Reading the interface between a minibinder and a fungal reductase

A phenylalanine on a loop of the target sits against a cluster of hydrophobic side chains from the starting binder. The target is 3-oxoacyl-[acyl-carrier protein] reductase from leotiomyceta, and the binder is a helical design of 88 residues. All structures and binding effects described here come from computation, and none is an experimental result.

Target sequence: MSDKSFQGKVIALTGGGQGIGLATARILASRGAIVSLADSNPATLAEVEKEFKGKGWPVHVEVVDVRKRDSVDNWINTTVGKFGRLDGAANIAGTVGKQLFKAPVAEIDDNDWNLVMGVNVTGTMNCLRAELNHLVDGGSIVNISSTHGSKGDPGCSAYVTSKHAVIGLTKCAARDYGGRGIRVNTVAPGGTKTPLMKNVVGDTPPPATSALKRYGEPEEIGHLIIWLLGPESSFCTGELYRCDGGEFC

Starting binder: MSREERRKERIKAMADRLVRMFLEMVQASVGMDEEDAAELFREYMEIARRAYEKLVASGEDVLGMTEDELQLAFFRKLRAAIREMEAE

In silico complex, binder last:
Amino acid sequence: MSDKSFQGKVIALTGGGQGIGLATARILASRGAIVSLADSNPATLAEVEKEFKGKGWPVHVEVVDVRKRDSVDNWINTTVGKFGRLDGAANIAGTVGKQLFKAPVAEIDDNDWNLVMGVNVTGTMNCLRAELNHLVDGGSIVNISSTHGSKGDPGCSAYVTSKHAVIGLTKCAARDYGGRGIRVNTVAPGGTKTPLMKNVVGDTPPPATSALKRYGEPEEIGHLIIWLLGPESSFCTGELYRCDGGEFC
Amino acid sequence: MSREERRKERIKAMADRLVRMFLEMVQASVGMDEEDAAELFREYMEIARRAYEKLVASGEDVLGMTEDELQLAFFRKLRAAIREMEAE
């Protein structure tokens, strides 16, 4: 017997064409959700749309640049226009930029700083703004940070700053909208076995150092996101949920 | 294991940490397609390999370092490797 706990719920996801976003979208759809997927890659979205339609899963796909307010607003307006409501969102899209591990703070390139901050911070804010303007009372939003949303390493300034900022946005949105029963939370994933990992490192990634002694599956991160989108987490808001196999415990 | 083997293994663990951090961070890159992300990652692998070799060759007392000291020592070799590659 299928789990239909999201039957009729409309969920918007960025980064939905691949990785954690796509894994999350598949689980939501299998549980009866109507999903609206944004990504920057049109070919990837076309493949996902074909898959979902072939399974009888209602879907909208859209090429979105999260840095652009109008792109995000149009996507959310189209989503609400097609499906009549917005029950939740997962803001998963992000970038590492071009200078990760290369530039100490005094050597940051402005274009790279603006790219990383534009996607990870402004992009999350654009999504939050559009989503909160349409979200039903009692709705839920999940933002994606990183284990580096609470620590730093040399050469990572733009990325680390951006992922700290996502947590700040989460806390403020939770305070601003709690009176409508709206919840806003952050998930911080650890190392996850995505198709990109397999493409780049094949079957022999570096040994995992997490307490569970393995990398996570995209679906394992997806399950936490979905739990935060659903009714069983109704008293959880404004919080950071690390899902890293115990890497930082 | 010999002392030199232990030293090399500790340096390799730091290089592996860089790769793990990159894989953790690149999971959903908007504005970069999958092939561009893979190309960027191959560049990081080469930089990490050169940094590993430089730190091995330096003779520095890696086994006597704290984790923070080793991370900074490795980062300095990353920077040297980057300058080297830019000159090519």

Each step makes substitutions in the working design, the best binder so far, and is judged against it.

Step 1 combines E24R and F75H. Binder Glu24 lies against target Gly190 and Gly191, while Phe75 covers target Pro104, Pro154 and Gly155. The variant ranks worse and is set aside. Arg24 reaches target Phe248, but His75 keeps only Pro154. Prolines pair well with a broad nonpolar ring, so the smaller, more polar histidine may be the cost.

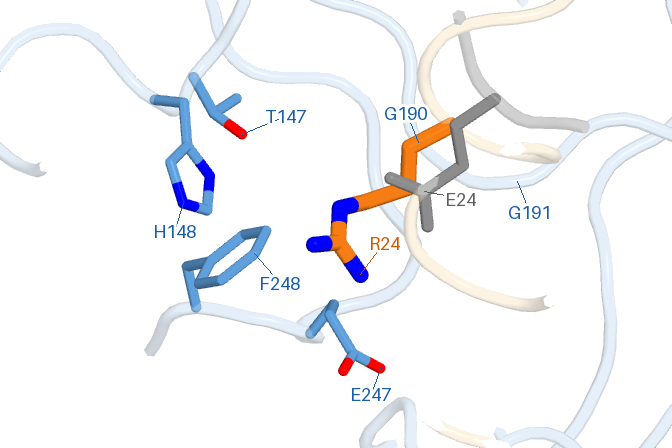
E24R near target Gly190, Gly191 and Phe248, with the old side chain gray, the new one orange and target residues blue. The close-ups each come from a single predicted structure, whose polar contacts are dashed; the text counts only contacts that most of the models share.

Step 2 makes A28E and F41L. Binder Ala28 shares a backbone hydrogen bond with target Gly94, and Phe41 touches target Val200 and Val201. Predicted binding is improved, and this becomes the working design. Glu28 keeps the backbone bond, hydrogen-bonds to target Tyr159 and forms a salt bridge with target Lys163. Leu41 settles against target Leu196 and Val200. An acid reaching those polar partners plausibly helps, though either substitution could contribute.

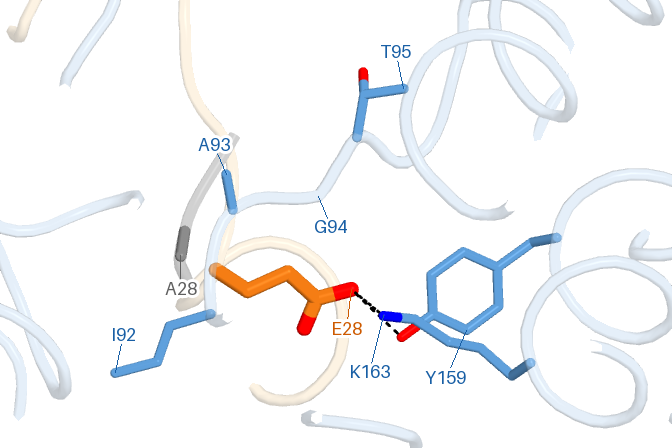
A28E beside target Gly94, Tyr159 and Lys163.

Step 3 tries L18G and E24Q. Binder Leu18 rests on target Phe101, the loop phenylalanine, and Glu24 now hydrogen-bonds to target Thr147. Predicted binding is essentially unchanged, so neither is kept. Gly18 hardly reaches Phe101, while Gln24 holds Thr147 and adds a bond to the backbone of target Pro189. Neither the leucine nor the negative charge appears essential.

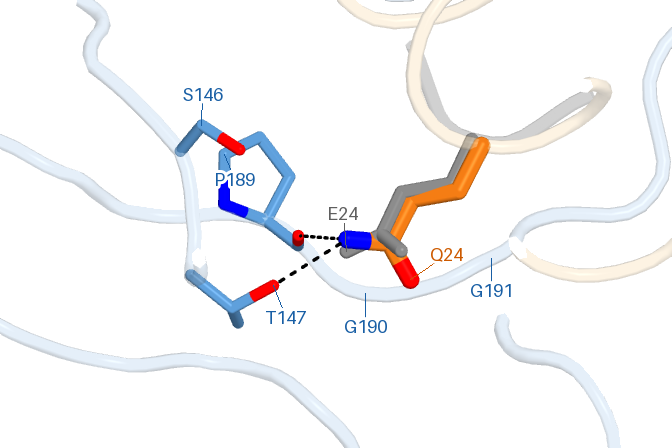
E24Q with target Thr147, Pro189 and Gly190.

Step 4 pairs M25L with F75D. Binder Met25 lies among target Leu100, Phe101, His148 and Tyr159, and Phe75 sits on the target's proline patch. The pair scores far below the working design. Leu25 keeps the same neighbors, whereas Asp75 has no lasting contact. Putting a charge where a ring covered nonpolar surface is the likelier problem, although branched leucine may also fit less well.

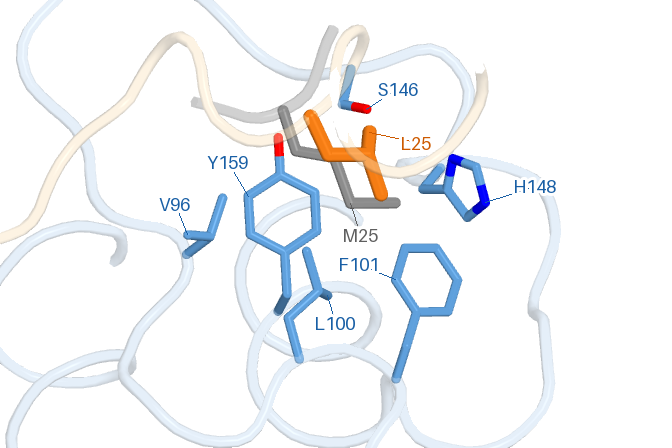
M25L among target Leu100, Phe101, His148 and Tyr159.

Step 5 introduces L18Q and S29A. Binder Leu18 touches target Phe101, and the Ser29 backbone bonds to the target's own Gln18. The result is computed to be unfavorable. The new glutamine only grazes Phe101, and Ala29 meets target Thr95. Binder Glu28 loses its links to target Gly94 and Lys163, which suggests that changing the loop at position 29 unsettles its neighbor.

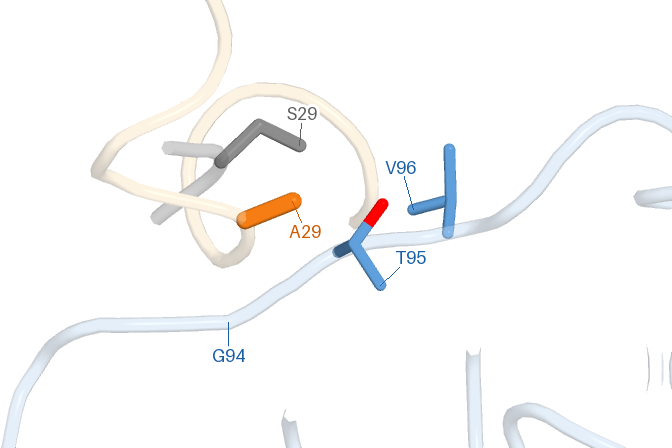
S29A next to target Gly94, Thr95 and Val96.

Step 6 makes E43D and R79M. Binder Glu43 forms a salt bridge with target Lys102, and Arg79 forms one with target Glu107 while leaning on Pro104. These changes are predicted to diminish binding. The shorter Asp43 loses steady contact, and Met79 touches target Lys102 and Pro104 but has no charge. The missing salt bridges probably explain the drop.

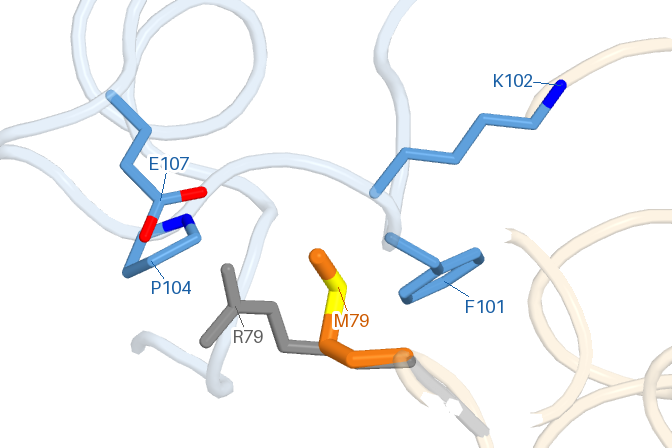
R79M near target Lys102, Pro104 and Glu107.

Step 7 tests E24K and L41F. Binder Glu24 contacts target Thr147, Gly190 and Gly191, and Leu41 contacts target Leu196 and Val200. This version ranks worse. Lys24 bonds to target Ser146 and Thr147, and Phe41 trades Leu196 for Val201. Binder Glu28 again loses its links to Gly94 and Lys163, a possible cause that cannot be assigned to either substitution alone.

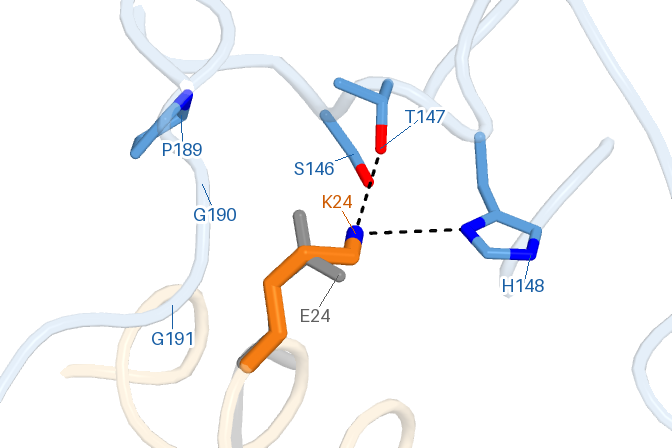
E24K beside target Ser146, Thr147 and Gly190.

Step 8 brings Q27L and L41A. Binder Gln27 touches target Ile20 and hydrogen-bonds to Gly190 and Thr192, while Leu41 spans target Leu196 and Val200. Predicted binding is reduced. Leu27 meets target Thr194 but its side chain cannot hydrogen-bond, and Ala41 reaches only Val200. Both the polar and the hydrophobic losses may matter.

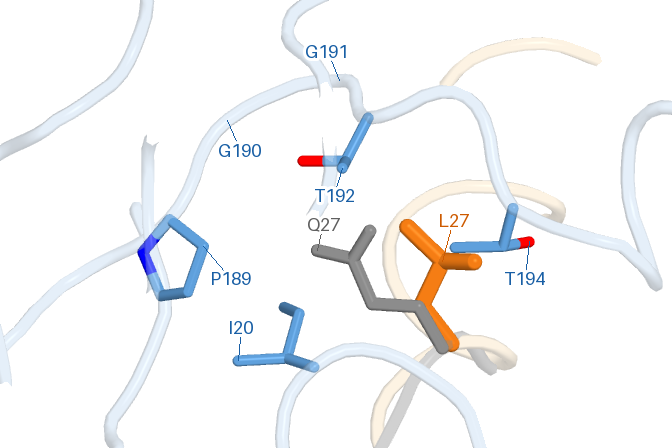
Q27L with target Ile20, Gly190, Thr192 and Thr194.

Step 9 combines V30G and D36Y. Binder Val30 touches target Ala93 and shares a backbone bond with Gly94, while Asp36 has no regular partner. The variant scores above the working design and replaces it. Gly30 makes backbone bonds with both Ile92 and Gly94 of the target, and Tyr36 just brushes target Gly97 and Lys98. Glycine's small size and flexibility may let the loop lie closer, though a role for the tyrosine is not excluded.

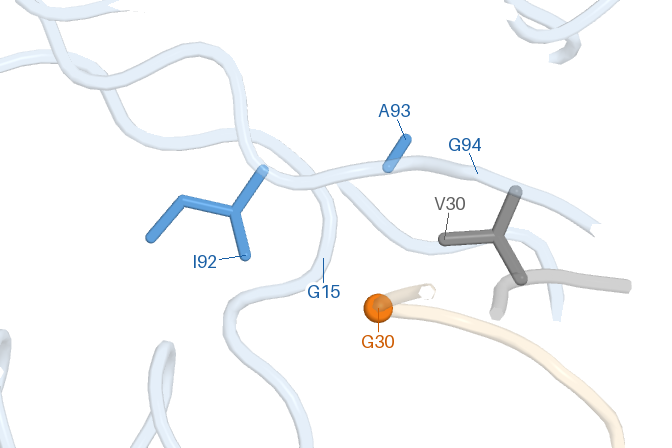
V30G near target Ile92, Ala93 and Gly94, with the old binder laid onto the new pose.

Step 10 makes F22I, L40A and Y44F. Binder Phe22 rests on target Leu100 and Phe101, Leu40 skims target Val96 and Gly97, and Tyr44 touches Phe101. The combination is computed to be unfavorable. Ile22 and Phe44 keep their partners, Ala40 has none, and binder Glu28 no longer sits against target Tyr159. Smaller side chains may loosen the fit, but the contacts single out no cause.

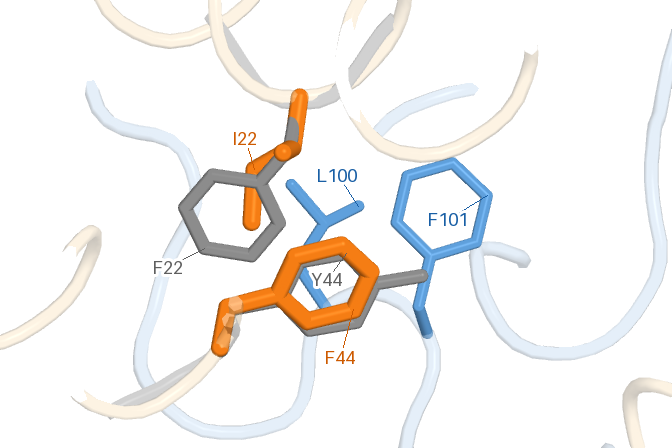
F22I and Y44F against target Leu100 and Phe101.

Step 11 tries M25P and Y36D. Binder Met25 occupies its pocket of target Leu100, Phe101, His148 and Tyr159, and Tyr36 lightly meets target Gly97 and Lys98. Predicted binding is sharply reduced. Pro25 gains target Val96 but loses Phe101 and His148, and Asp36 makes no stable contact. Proline lacks the backbone hydrogen that a helix uses, so it probably distorts the first helix as well as underfilling the pocket.

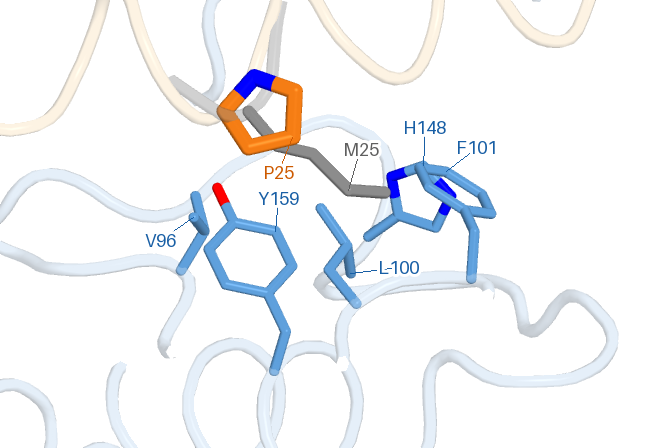
M25P among target Val96, Leu100, Phe101, His148 and Tyr159.

Step 12 introduces V19F and L23F. Binder Val19 touches target Pro206, and Leu23 touches target Met197. The variant ranks about level, and the working design stays. Phe19 adds target Val200 and Val201, and Phe23 adds Leu196. However, binder Arg17 loses its salt bridge to target Asp153 and Met25 leaves target Phe101, so gains and losses may cancel.

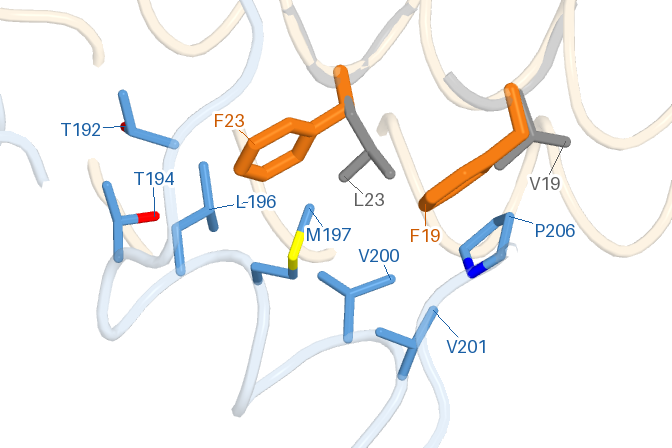
V19F and L23F near target Leu196, Met197, Val200 and Pro206.

Step 13 groups R42E, R79D and I82V. Binder Arg42 bonds to target Asn199 and touches Val200, Arg79 pairs with target Glu107, and Ile82 lies along target Lys102. Together they are predicted to diminish binding. Glu42 scarcely meets Val200 and Asp79 loses contact, while Val82 retains Lys102. The charge reversals are the likely cause, especially an acid placed near Glu107.

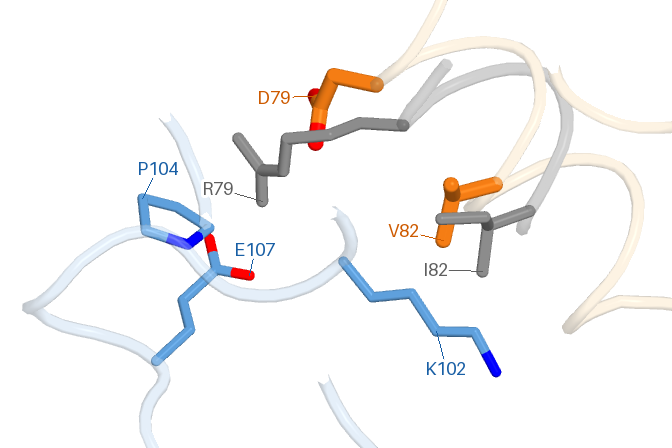
R79D and I82V beside target Lys102, Pro104 and Glu107.

Step 14 makes R20L and G30H. Binder Arg20 lies across target Pro206, Thr209 and Tyr215, bonding to Thr209 and the Pro207 backbone. Gly30 holds the backbone of target Ile92 and Gly94. This pair ranks far worse. Leu20 keeps only Tyr215. His30 gains neighbors, including target Gly15 and Ile20, but gives up the Ile92 bond. Lost arginine bonds and a crowded loop could each contribute.

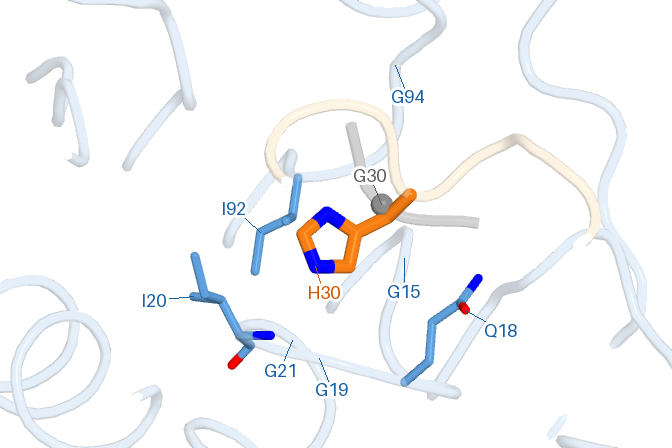
G30H with target Gly15, Ile20, Ile92 and Gly94.

Step 15 tests S29A, Q71R and R79K. Binder Ser29 touches target Gly94 and Thr95, Gln71 bonds to target Asp153 and touches Pro154, and Arg79 meets target Pro104 and Glu107. The set scores below the working design. Ala29 and Lys79 preserve those contacts, while Arg71 forms a salt bridge with Asp153 but leaves Pro154. The contacts offer no clear explanation, although binder Glu28 is again disturbed alongside S29A, this time slipping off target Tyr159.

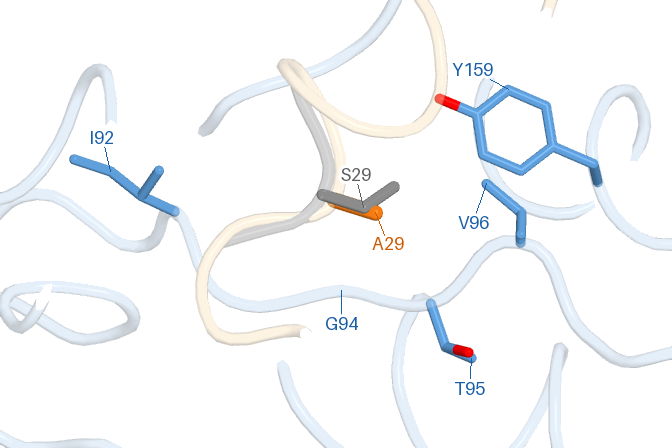
S29A near target Gly94, Thr95 and Tyr159.

Step 16 combines L18Q, E24R and V26I. Binder Leu18 touches target Phe101, Glu24 sits on target Gly190 and Gly191, and Val26 touches target Val96. The changes are predicted to boost binding and are kept. Arg24 hydrogen-bonds to target Ser146, Thr147 and His148, Ile26 spans target Val96 and Leu196, and binder Gln18 only grazes Phe101. The longer reach at positions 24 and 26 may explain the gain. L18Q and E24R both appeared in variants that ranked worse, so a group's outcome is no verdict on each member.

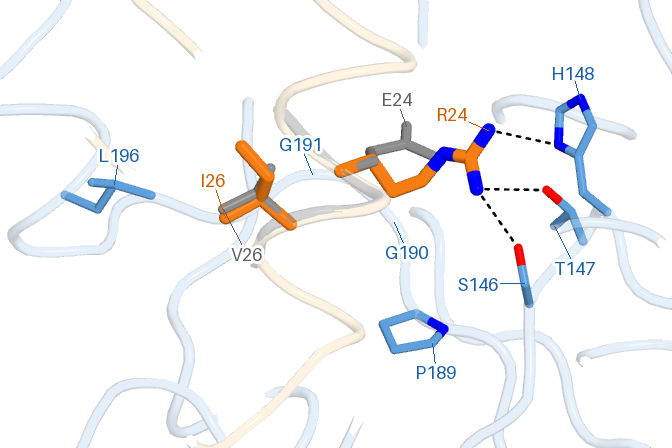
E24R and V26I with target Ser146, Thr147, His148 and Leu196.

The best design carries L18Q, E24R, V26I, A28E, V30G, D36Y and F41L. It ranks far better than the start, and its interface is predicted with confidence.

Final binder: MSREERRKERIKAMADRQVRMFLRMIQESGGMDEEYAAELLREYMEIARRAYEKLVASGEDVLGMTEDELQLAFFRKLRAAIREMEAE

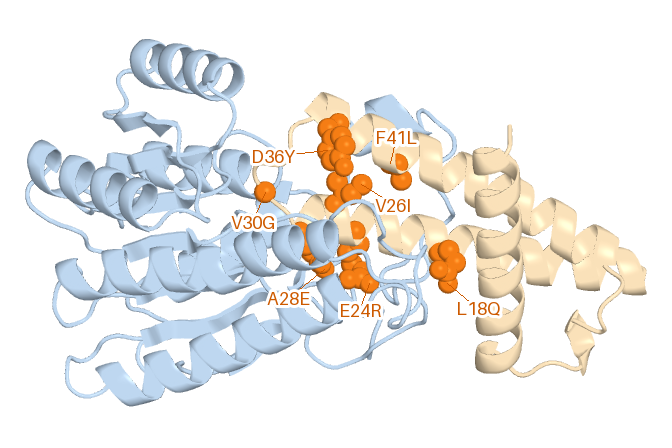
The whole final complex, with the target pale blue, the binder pale orange and side chains that differ from the start as orange spheres.

The predictions favor a binder whose first helix mixes hydrophobic and polar contacts. Its Phe22, Met25 and Ile26 cover the target surface around Val96, Leu100 and Phe101. Long polar side chains supply hydrogen bonds: Arg20 to target Pro207 and Thr209, Arg24 to target Ser146 through His148, Gln27 to target Thr192 and Thr194, and Glu28 to target Ser146 and Tyr159. In the binder's following loop, Ser29 and Gly30 suit a close approach to the target backbone.

On the other helices, the favored residues are Leu41 against target Val200, Phe75 over target Pro104 and Pro154, and Glu43 and Arg79 opposite target Lys102 and Glu107. Binder position 18 looks tolerant, and extra bulk at 19 and 23 brings no predicted gain. Because the substitutions come in groups, individual preferences remain inferences, but the predictions argue against proline at 25, alanine at 29, bulk at 30, a small polar residue at 75, and removing the polar groups at 20, 27 or 79.